# Designing a minibinder against a type I restriction-modification methyltransferase subunit

The target is the methyltransferase subunit of a bacterial type I restriction-modification system, possibly just one domain of it.

Target sequence: MKIAKDEIKENGKYPVISQDSDKLIQGYTDVKPIKIEKPIVIFGDHSCVFKYVDFDFVRGADGTKILNFNDKVITKYAYYFLLNTKVPSADKYERHFKYLKDIQILLPPIEHQEKIVNKVKNIEREIEILKEQQINLNEEINKIVKTYIN

Starting binder sequence: MFSYVKTFKTKEEFKEFFREEYKKSKAYRAIFKFFKEEYPSSEDFAEELAEKRGGEGAYDIVDLEKLEKKL

Here is the predicted structure of the unmutated complex.
């Protein structure tokens, strides 16, 4: 089930996933969701954005494609792989899903996929810590600047 | 329609496929970088994959409209 952009609310029972590149969840709705049993990847046909989704959701009406992988593929591994591919995006009005047909995801053994996912998750955690440190330092800089200006 | 596994009749067919993809794909090169300390070269890495996967080596991304019906 898909819902229109003007039907997306700030509050509701279920998250709405669209092809918006700025955020994972566009908003909320009470419309019945798609129930998922394992994580999926959503591709924005116009935006060329890949989103990793591990919760029940409702589709926005505007060009989301669902990628569901079998048991030989860890979805998070496929997501990271796809983030490192190049999909042509020269025209924002063009649908780009057709260009995914040429992407061949390397299929290593599950244990290799797990190693990659774990290493990337560790790097993501380190990046988040550094972002928090940057915010704190910027706040300290702002306080120092205020002292000199006032 | 959903993703299909590309299969190879021999290890050498997979290794040639990997060699060509490695030249043109940042994703393939990035994956090997995670294993550079375990394998002396990307060829040694491809050999390990060929051994452990048998005839399975890549996953095609294809039209998923039929998969939407199952969700």

All structures here are computer models, and every effect on binding is predicted from them rather than measured.

## Tyr39His/Arg53Leu/Leu67Phe

In the starting binder, Tyr39 grazes target His112, Arg53 lies against target Leu107, Pro108 and Pro109 near the like-charged Lys72, and Leu67 meets target Asn68. The mutant is predicted to impair binding severely and has no reliable pose. Any relief of charge repulsion seems insufficient to rescue this combination.

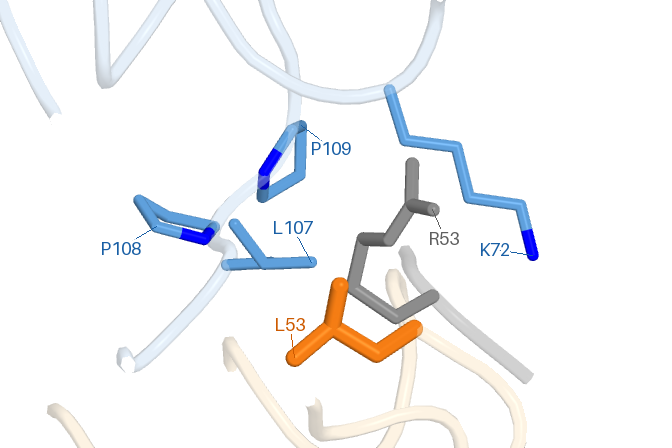
Arg53Leu beside target Lys72 and Leu107 to Pro109, with the old side chain gray, the new one orange and target residues blue. In every panel, a dashed line is a polar contact in that particular model; the text goes by what most predictions agree on, which may be fewer bonds.

## Glu38Val/Glu48Ile/Arg53Ser

Binder Glu38 forms a salt bridge with target Lys115, Glu48 skims target His112, and Arg53 covers the target's Leu107 to Pro109 stretch. Replacing them is predicted to impair binding. Val38 and Ile48 find no stable partner, and Ser53 only brushes target Pro109. The lost ion pair and reduced packing are both plausible causes.

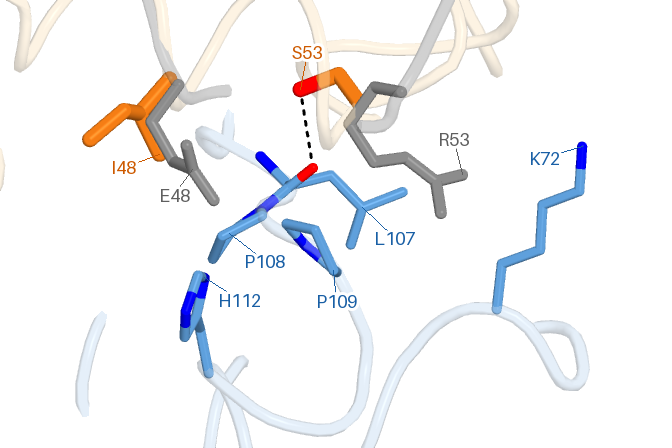
Arg53Ser and Glu48Ile with target Lys72, Leu107 to Pro109 and His112.

## Ser3Pro/Phe34Trp/Phe35Glu

Binder Ser3 hardly reaches target Phe69. In the binder's second helix, Phe34 rests on target Ile116, Lys119 and Val120, and Phe35 on target His112, Lys115 and Ile116. This mutant is predicted to impair binding greatly, with no trustworthy placement. Burying a carboxylate against target Ile116 could be costly, as could tryptophan's bulk.

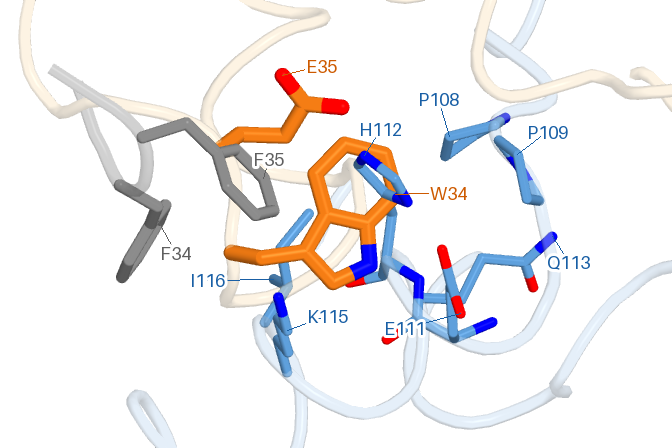
Phe34Trp and Phe35Glu, overlaid on the earlier pose, near target His112, Lys115 and Ile116.

## Ala27Leu/Phe34Met/Glu38Pro

These replacements all fall in the binder's second helix, where Ala27 touches target Phe81 and Asn84, Phe34 covers target Ile116, Lys119 and Val120, and Glu38 pairs with target Lys115. Together they are predicted to impair binding sharply, and the pose is uncertain. Proline cannot form the salt bridge and may distort the helix, while leucine may crowd alanine's site.

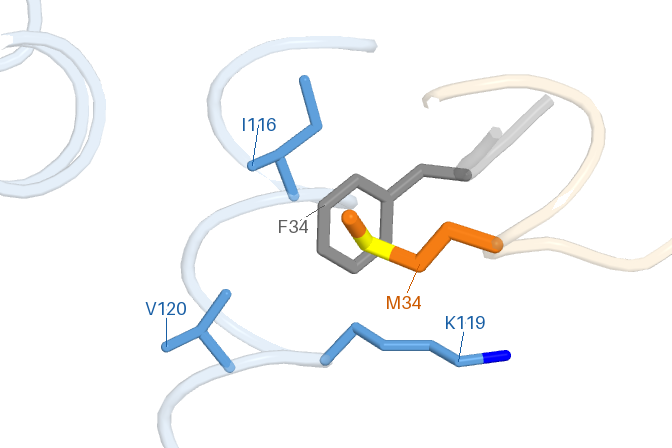
Phe34Met beside target Ile116, Lys119 and Val120.

## Ala27Asn/Tyr28His/Ile31Leu

Binder Ala27, Tyr28 and Ile31 all meet target Phe81. Tyr28 also contacts target Leu106 and hydrogen-bonds to the backbone of target Gln104, while Ile31 reaches target Tyr77, Leu106 and Ile116. The mutant is predicted to impair binding heavily and yields no dependable pose. Two polar substitutions and a differently branched side chain probably fit this oily patch poorly.

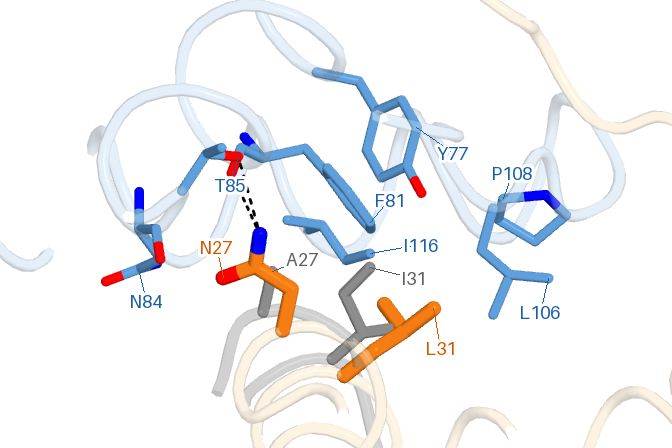
Ile31Leu and Ala27Asn around target Tyr77, Phe81, Asn84, Leu106 and Ile116.

## Phe45Thr/Leu64Met/Leu67Arg

Phe45, in the binder's third helix, grazes target Leu106 and His112. In the binder's tail, Leu64 touches target Leu67, and the binder's own Leu67 touches target Asn68. The change is predicted to impair binding by a wide margin, leaving the pose unresolved. Phe45 might support the binder's fold, but the contacts do not settle the cause.

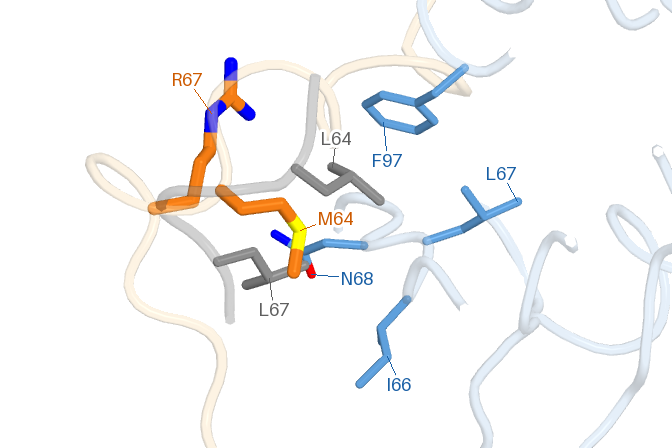
Leu64Met and Leu67Arg near target Ile66, Leu67, Asn68 and Phe97.

## Phe17Tyr/Ala27Asn/Ala58Thr

Binder Phe17 leans on target Gln104, Ala27 sits against target Phe81 and Asn84, and Ala58 lightly borders target Gln104 to Leu107. These replacements are predicted to impair binding, with no convincing pose. Each adds size and polarity, perhaps where there is little room for either.

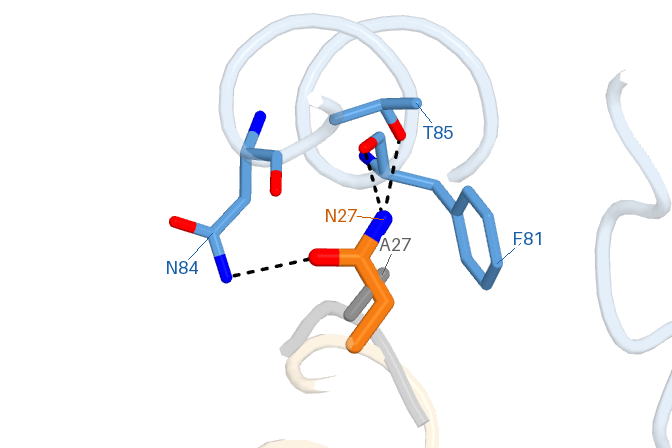
Ala27Asn beside target Phe81, Asn84 and Thr85.

## Lys26Gln/Ile31Glu/Arg53Tyr

Binder Lys26 skims target Asn84, Ile31 nestles among target Tyr77, Phe81, Leu106 and Ile116, and Arg53 runs along target Leu107 to Pro109. The mutant is predicted to impair binding drastically and cannot be placed with confidence. Glu31 is a natural suspect, since burying a charge among nonpolar groups strips away its water with little compensation.

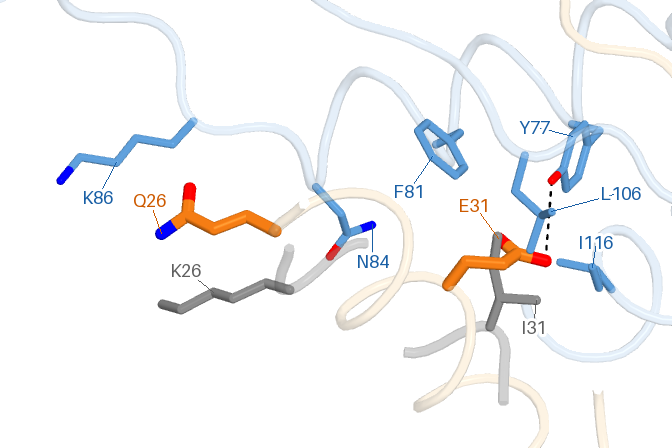
Ile31Glu and Lys26Gln with target Tyr77, Phe81, Asn84, Leu106 and Ile116.

## Ser3Trp/Lys6Asn/Ile61Trp

Binder Ser3 and Lys6 make marginal contact with target Phe69 and Gln104, respectively, while Ile61 sits on target Leu82 and Ile105. The combination is predicted to impair binding severely, and no reliable complex emerges. Tryptophan may be too large for the hydrophobic site that holds Ile61.

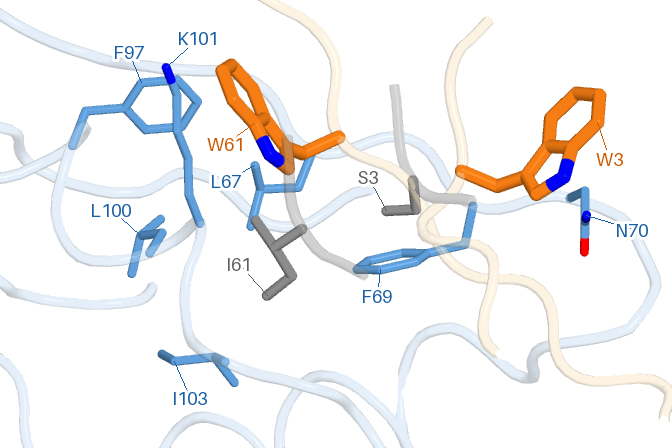
Ile61Trp and Ser3Trp, overlaid on the earlier pose, near target Leu67, Phe69, Phe97 and Leu100.

## Tyr39Leu/Lys52Ile/Glu56Tyr

Binder Tyr39 brushes target His112, Lys52 touches target Pro109 and pairs with target Glu111, and Glu56 pairs with target Lys72. Exchanging all three is predicted to impair binding greatly, with the pose in doubt. The uncharged replacements cannot make either salt bridge, which may contribute.

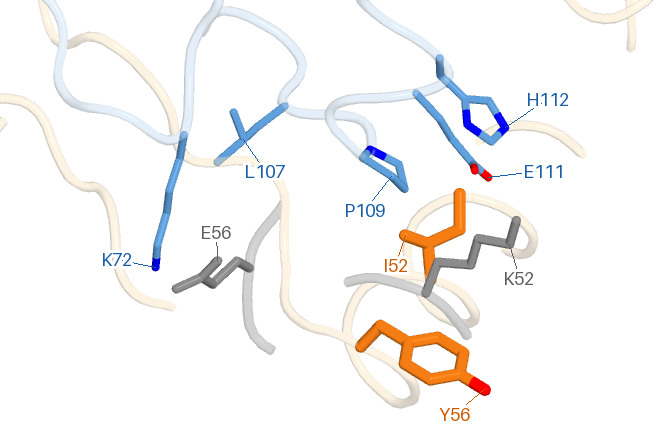
Lys52Ile and Glu56Tyr, overlaid on the earlier pose, near target Lys72, Pro109 and Glu111.

## Phe14Leu/Ile61Gly/Leu67Ile

Binder Phe14 contacts target Leu106, Ile61 contacts target Leu82 and Ile105, and binder Leu67 meets target Asn68. This mutant is predicted to impair binding sharply and lacks a credible pose. Glycine offers no side chain for packing and loosens the backbone, so position 61 may need an intermediate size.

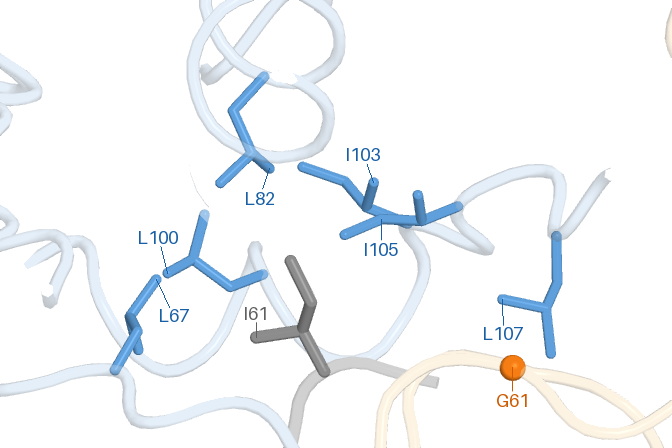
Ile61Gly, overlaid on the earlier pose, among target Leu82, Leu100, Ile103 and Ile105.

## Ser25Glu/Ile31Val/Ile61Val

Binder Ser25, in a loop, has no lasting target contact. Ile31 touches target Tyr77, Phe81, Leu106 and Ile116, and Ile61 touches target Leu82 and Ile105. The mutant is predicted to improve binding and replaces the starting design as the running best.

Glu25 now reaches target Thr85. Val31 gives up target Tyr77 but keeps its other partners, and Val61 lies against target Gln104 and Ile105. Valine retains isoleucine's nonpolar, beta-branched shape with one carbon fewer, which may allow a closer fit, though no replacement can be credited alone.

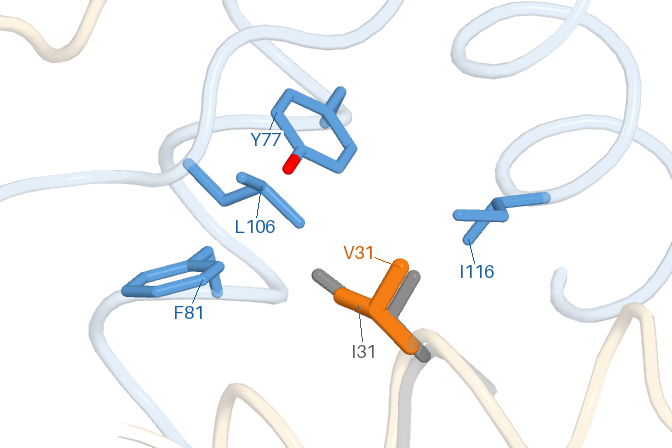
Ile31Val among target Tyr77, Phe81, Leu106 and Ile116.

## Ser3Asp/Phe17Thr/Leu64Met

In the new running best, binder Ser3 has no stable partner, Phe17 rests on target Gln104, and Leu64 on target Leu100. These replacements are predicted to impair binding. Asp3 remains unengaged and Thr17 scarcely reaches target Gln104, although Met64 spreads across target Leu67, Leu100, Lys101, Ile103 and Ile105. Wider tail contact may not make up for losing the aromatic ring and binder Lys52's contact with target Pro109.

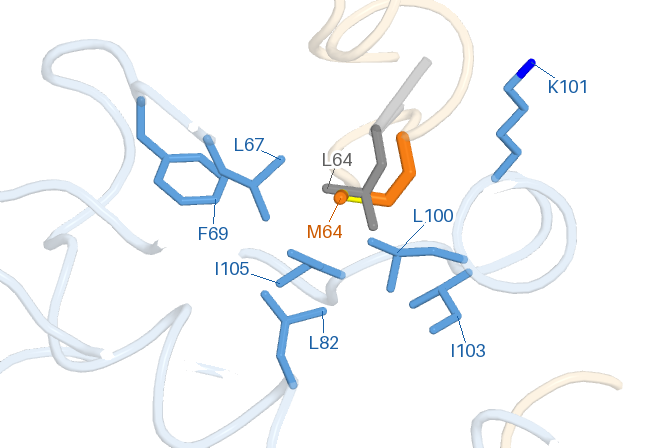
Leu64Met among target Leu67, Leu100, Lys101, Ile103 and Ile105.

## Ala30Asn/Tyr59Glu/Glu68Leu

Binder Ala30 grazes target Asn84, Tyr59 in the second strand only skims target Leu107 in the running best, and Glu68 touches target Lys65. The mutant is predicted to impair binding heavily, without a trustworthy pose. These light contacts explain little, although glutamate's lower strand propensity could matter at position 59.

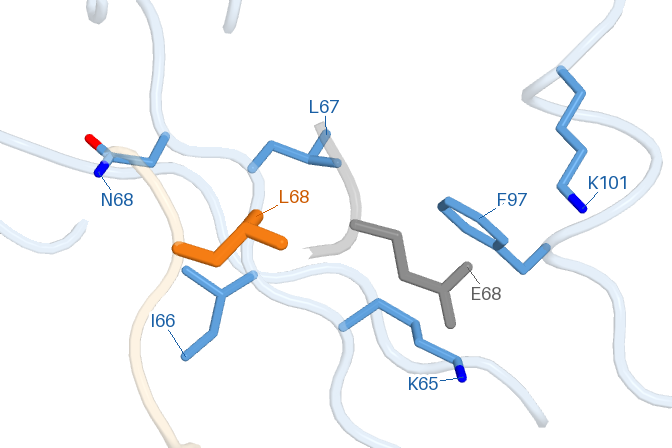
Glu68Leu, overlaid on the earlier pose, near target Lys65 to Asn68.

## Phe14Met/Glu25Phe/Leu64Ile

Binder Phe14 lies on target Leu106, Glu25 on target Thr85, and Leu64 on target Leu100. Changing them is predicted to impair binding drastically, and the placement is unreliable. Both mutants lacking Phe14 fare poorly, suggesting a role for its ring, but each carries other replacements.

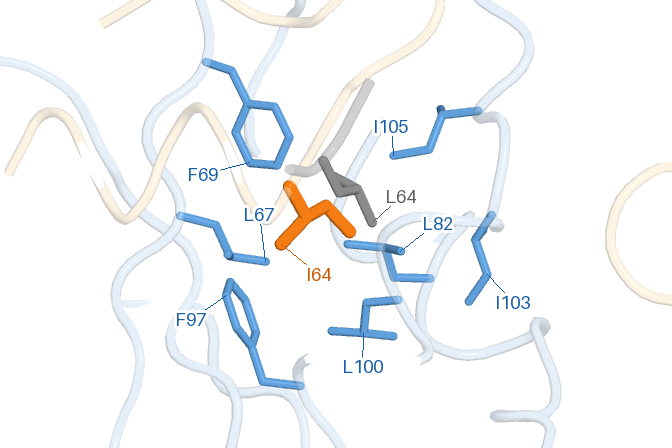
Leu64Ile near target Leu67, Phe97, Leu100 and Ile103.

## Phe35Leu/Lys52Pro/Glu56Gln

Binder Phe35 covers target His112, Lys115 and Ile116, Lys52 engages target Pro109 and Glu111, and Glu56 now just brushes target Lys72. The mutant is predicted to impair binding. Leu35 keeps all of phenylalanine's partners, whereas Pro52 and Gln56 have none that persist. The lost salt bridge to target Glu111 and a proline in the binder's third helix are possible causes.

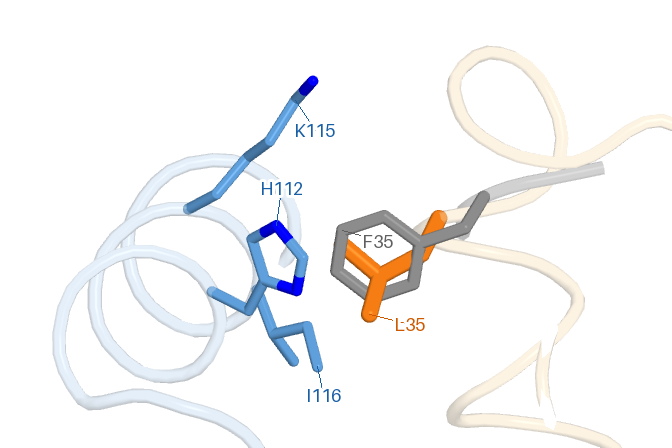
Phe35Leu against target His112, Lys115 and Ile116.

## Ser3Tyr/Lys26Gln/Asp60Tyr

Binder Ser3 makes no sustained contact, Lys26 now rests on target Asn84, and Asp60 lightly borders target Lys72, Ile105 and Leu107. This set is predicted to impair binding severely and gives no dependable pose. Two added rings might crowd the interface, but the contacts leave the reason open.

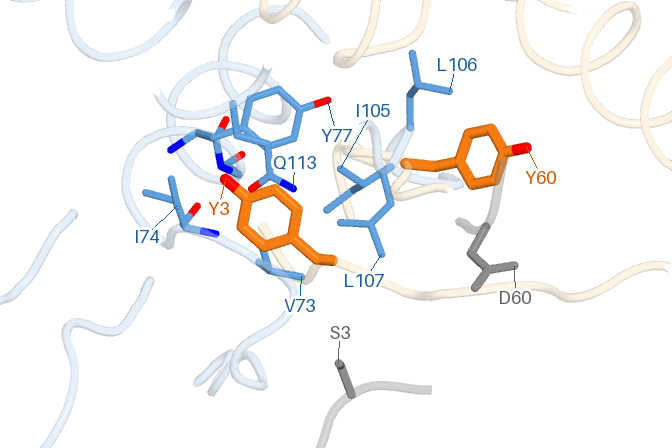
Ser3Tyr and Asp60Tyr, overlaid on the earlier pose, near target Val73, Tyr77 and Ile105 to Leu107.

## Ala50Phe/Lys69Ile/Lys70Asn

Neither Ala50, in the binder's third helix, nor Lys69 and Lys70, in its tail, contacts the target consistently. The mutant is predicted to improve binding and becomes the running best.

The new side chains also stay clear of the target. Elsewhere, binder Tyr39 gains a hydrogen bond to target His112, Leu49 reaches target Pro109, and Val61 reaches target Leu100, while Phe34 loses its backbone hydrogen bond to target Lys119. The benefit appears indirect, perhaps through altered packing within the binder or less positive charge near a lysine-rich target.

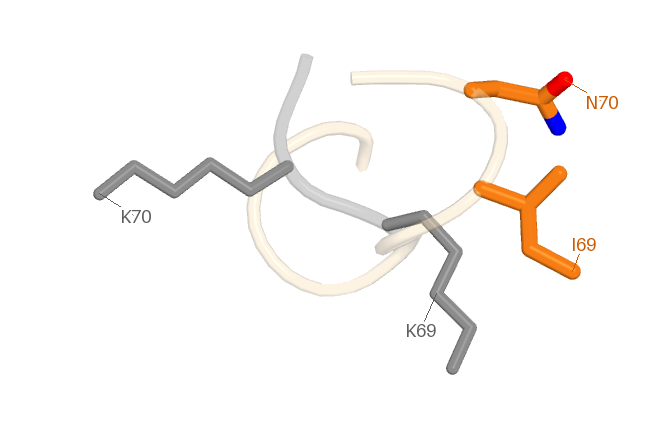
Lys70Asn and Lys69Ile, with the old binder overlaid on the new pose and no target residue close enough to draw.

## Val31Leu/Phe35Thr/Gly57Tyr

Binder Val31 contacts target Phe81, Leu106 and Ile116, Phe35 covers target His112, Lys115 and Ile116, and Gly57 forms a backbone hydrogen bond with target Leu107. The replacements are predicted to impair binding greatly, with no secure pose. Leucine may fit position 31 poorly, threonine offers less nonpolar surface, and tyrosine could obstruct the strand pairing.

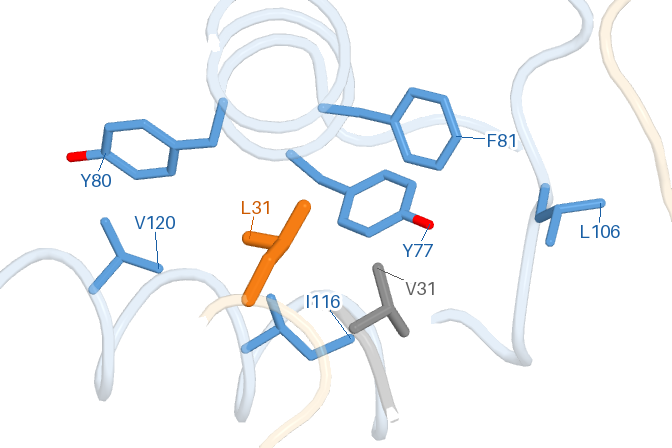
Val31Leu among target Tyr77, Phe81, Leu106 and Ile116.

## What this target wants from a binder

The best design overall carries Ser25Glu/Ile31Val/Ala50Phe/Ile61Val/Lys69Ile/Lys70Asn. It is predicted to improve binding greatly over the start, and its interface is modelled with confidence.

Final binder sequence: MFSYVKTFKTKEEFKEFFREEYKKEKAYRAVFKFFKEEYPSSEDFAEELFEKRGGEGAYDVVDLEKLEINL

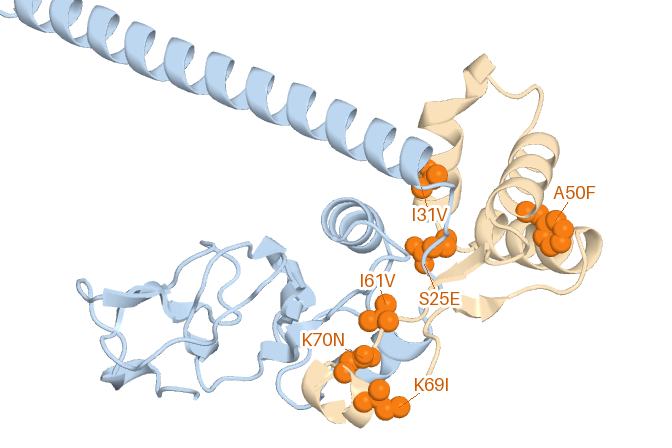
The final complex, with the target pale blue, the binder pale orange and side chains that differ from the start as orange spheres.

The predictions favor a nonpolar core over target Phe81, Leu106 and Ile116. The binder supplies aromatic rings at positions 14, 18, 28, 34 and 35, a small alanine at 27, a compact valine at 31 and leucine at 49. Alongside it, binder Gly57 and Tyr59 pair their backbones with target Leu107 and Ile105, and Val61 gives a modestly sized hydrophobic group to target Leu67, Leu100, Ile103 and Ile105.

Around the edge, the models favor acidic binder residues at 38 and 56, facing target Lys115 and Lys72, and long side chains at 52 and 53 over target Pro109. Binder Phe17 rests on target Gln104, Glu25 hydrogen-bonds to the backbone of target Lys86, and Tyr39 to target His112.

Because every mutant combines replacements, the preferences at single positions remain inferences. With that caution, the predictions favor avoiding charged or polar groups at binder positions 27, 31 and 35, leucine at 31, very large or absent side chains at 61, prolines in the contacting helices, and loss of the edge salt bridges.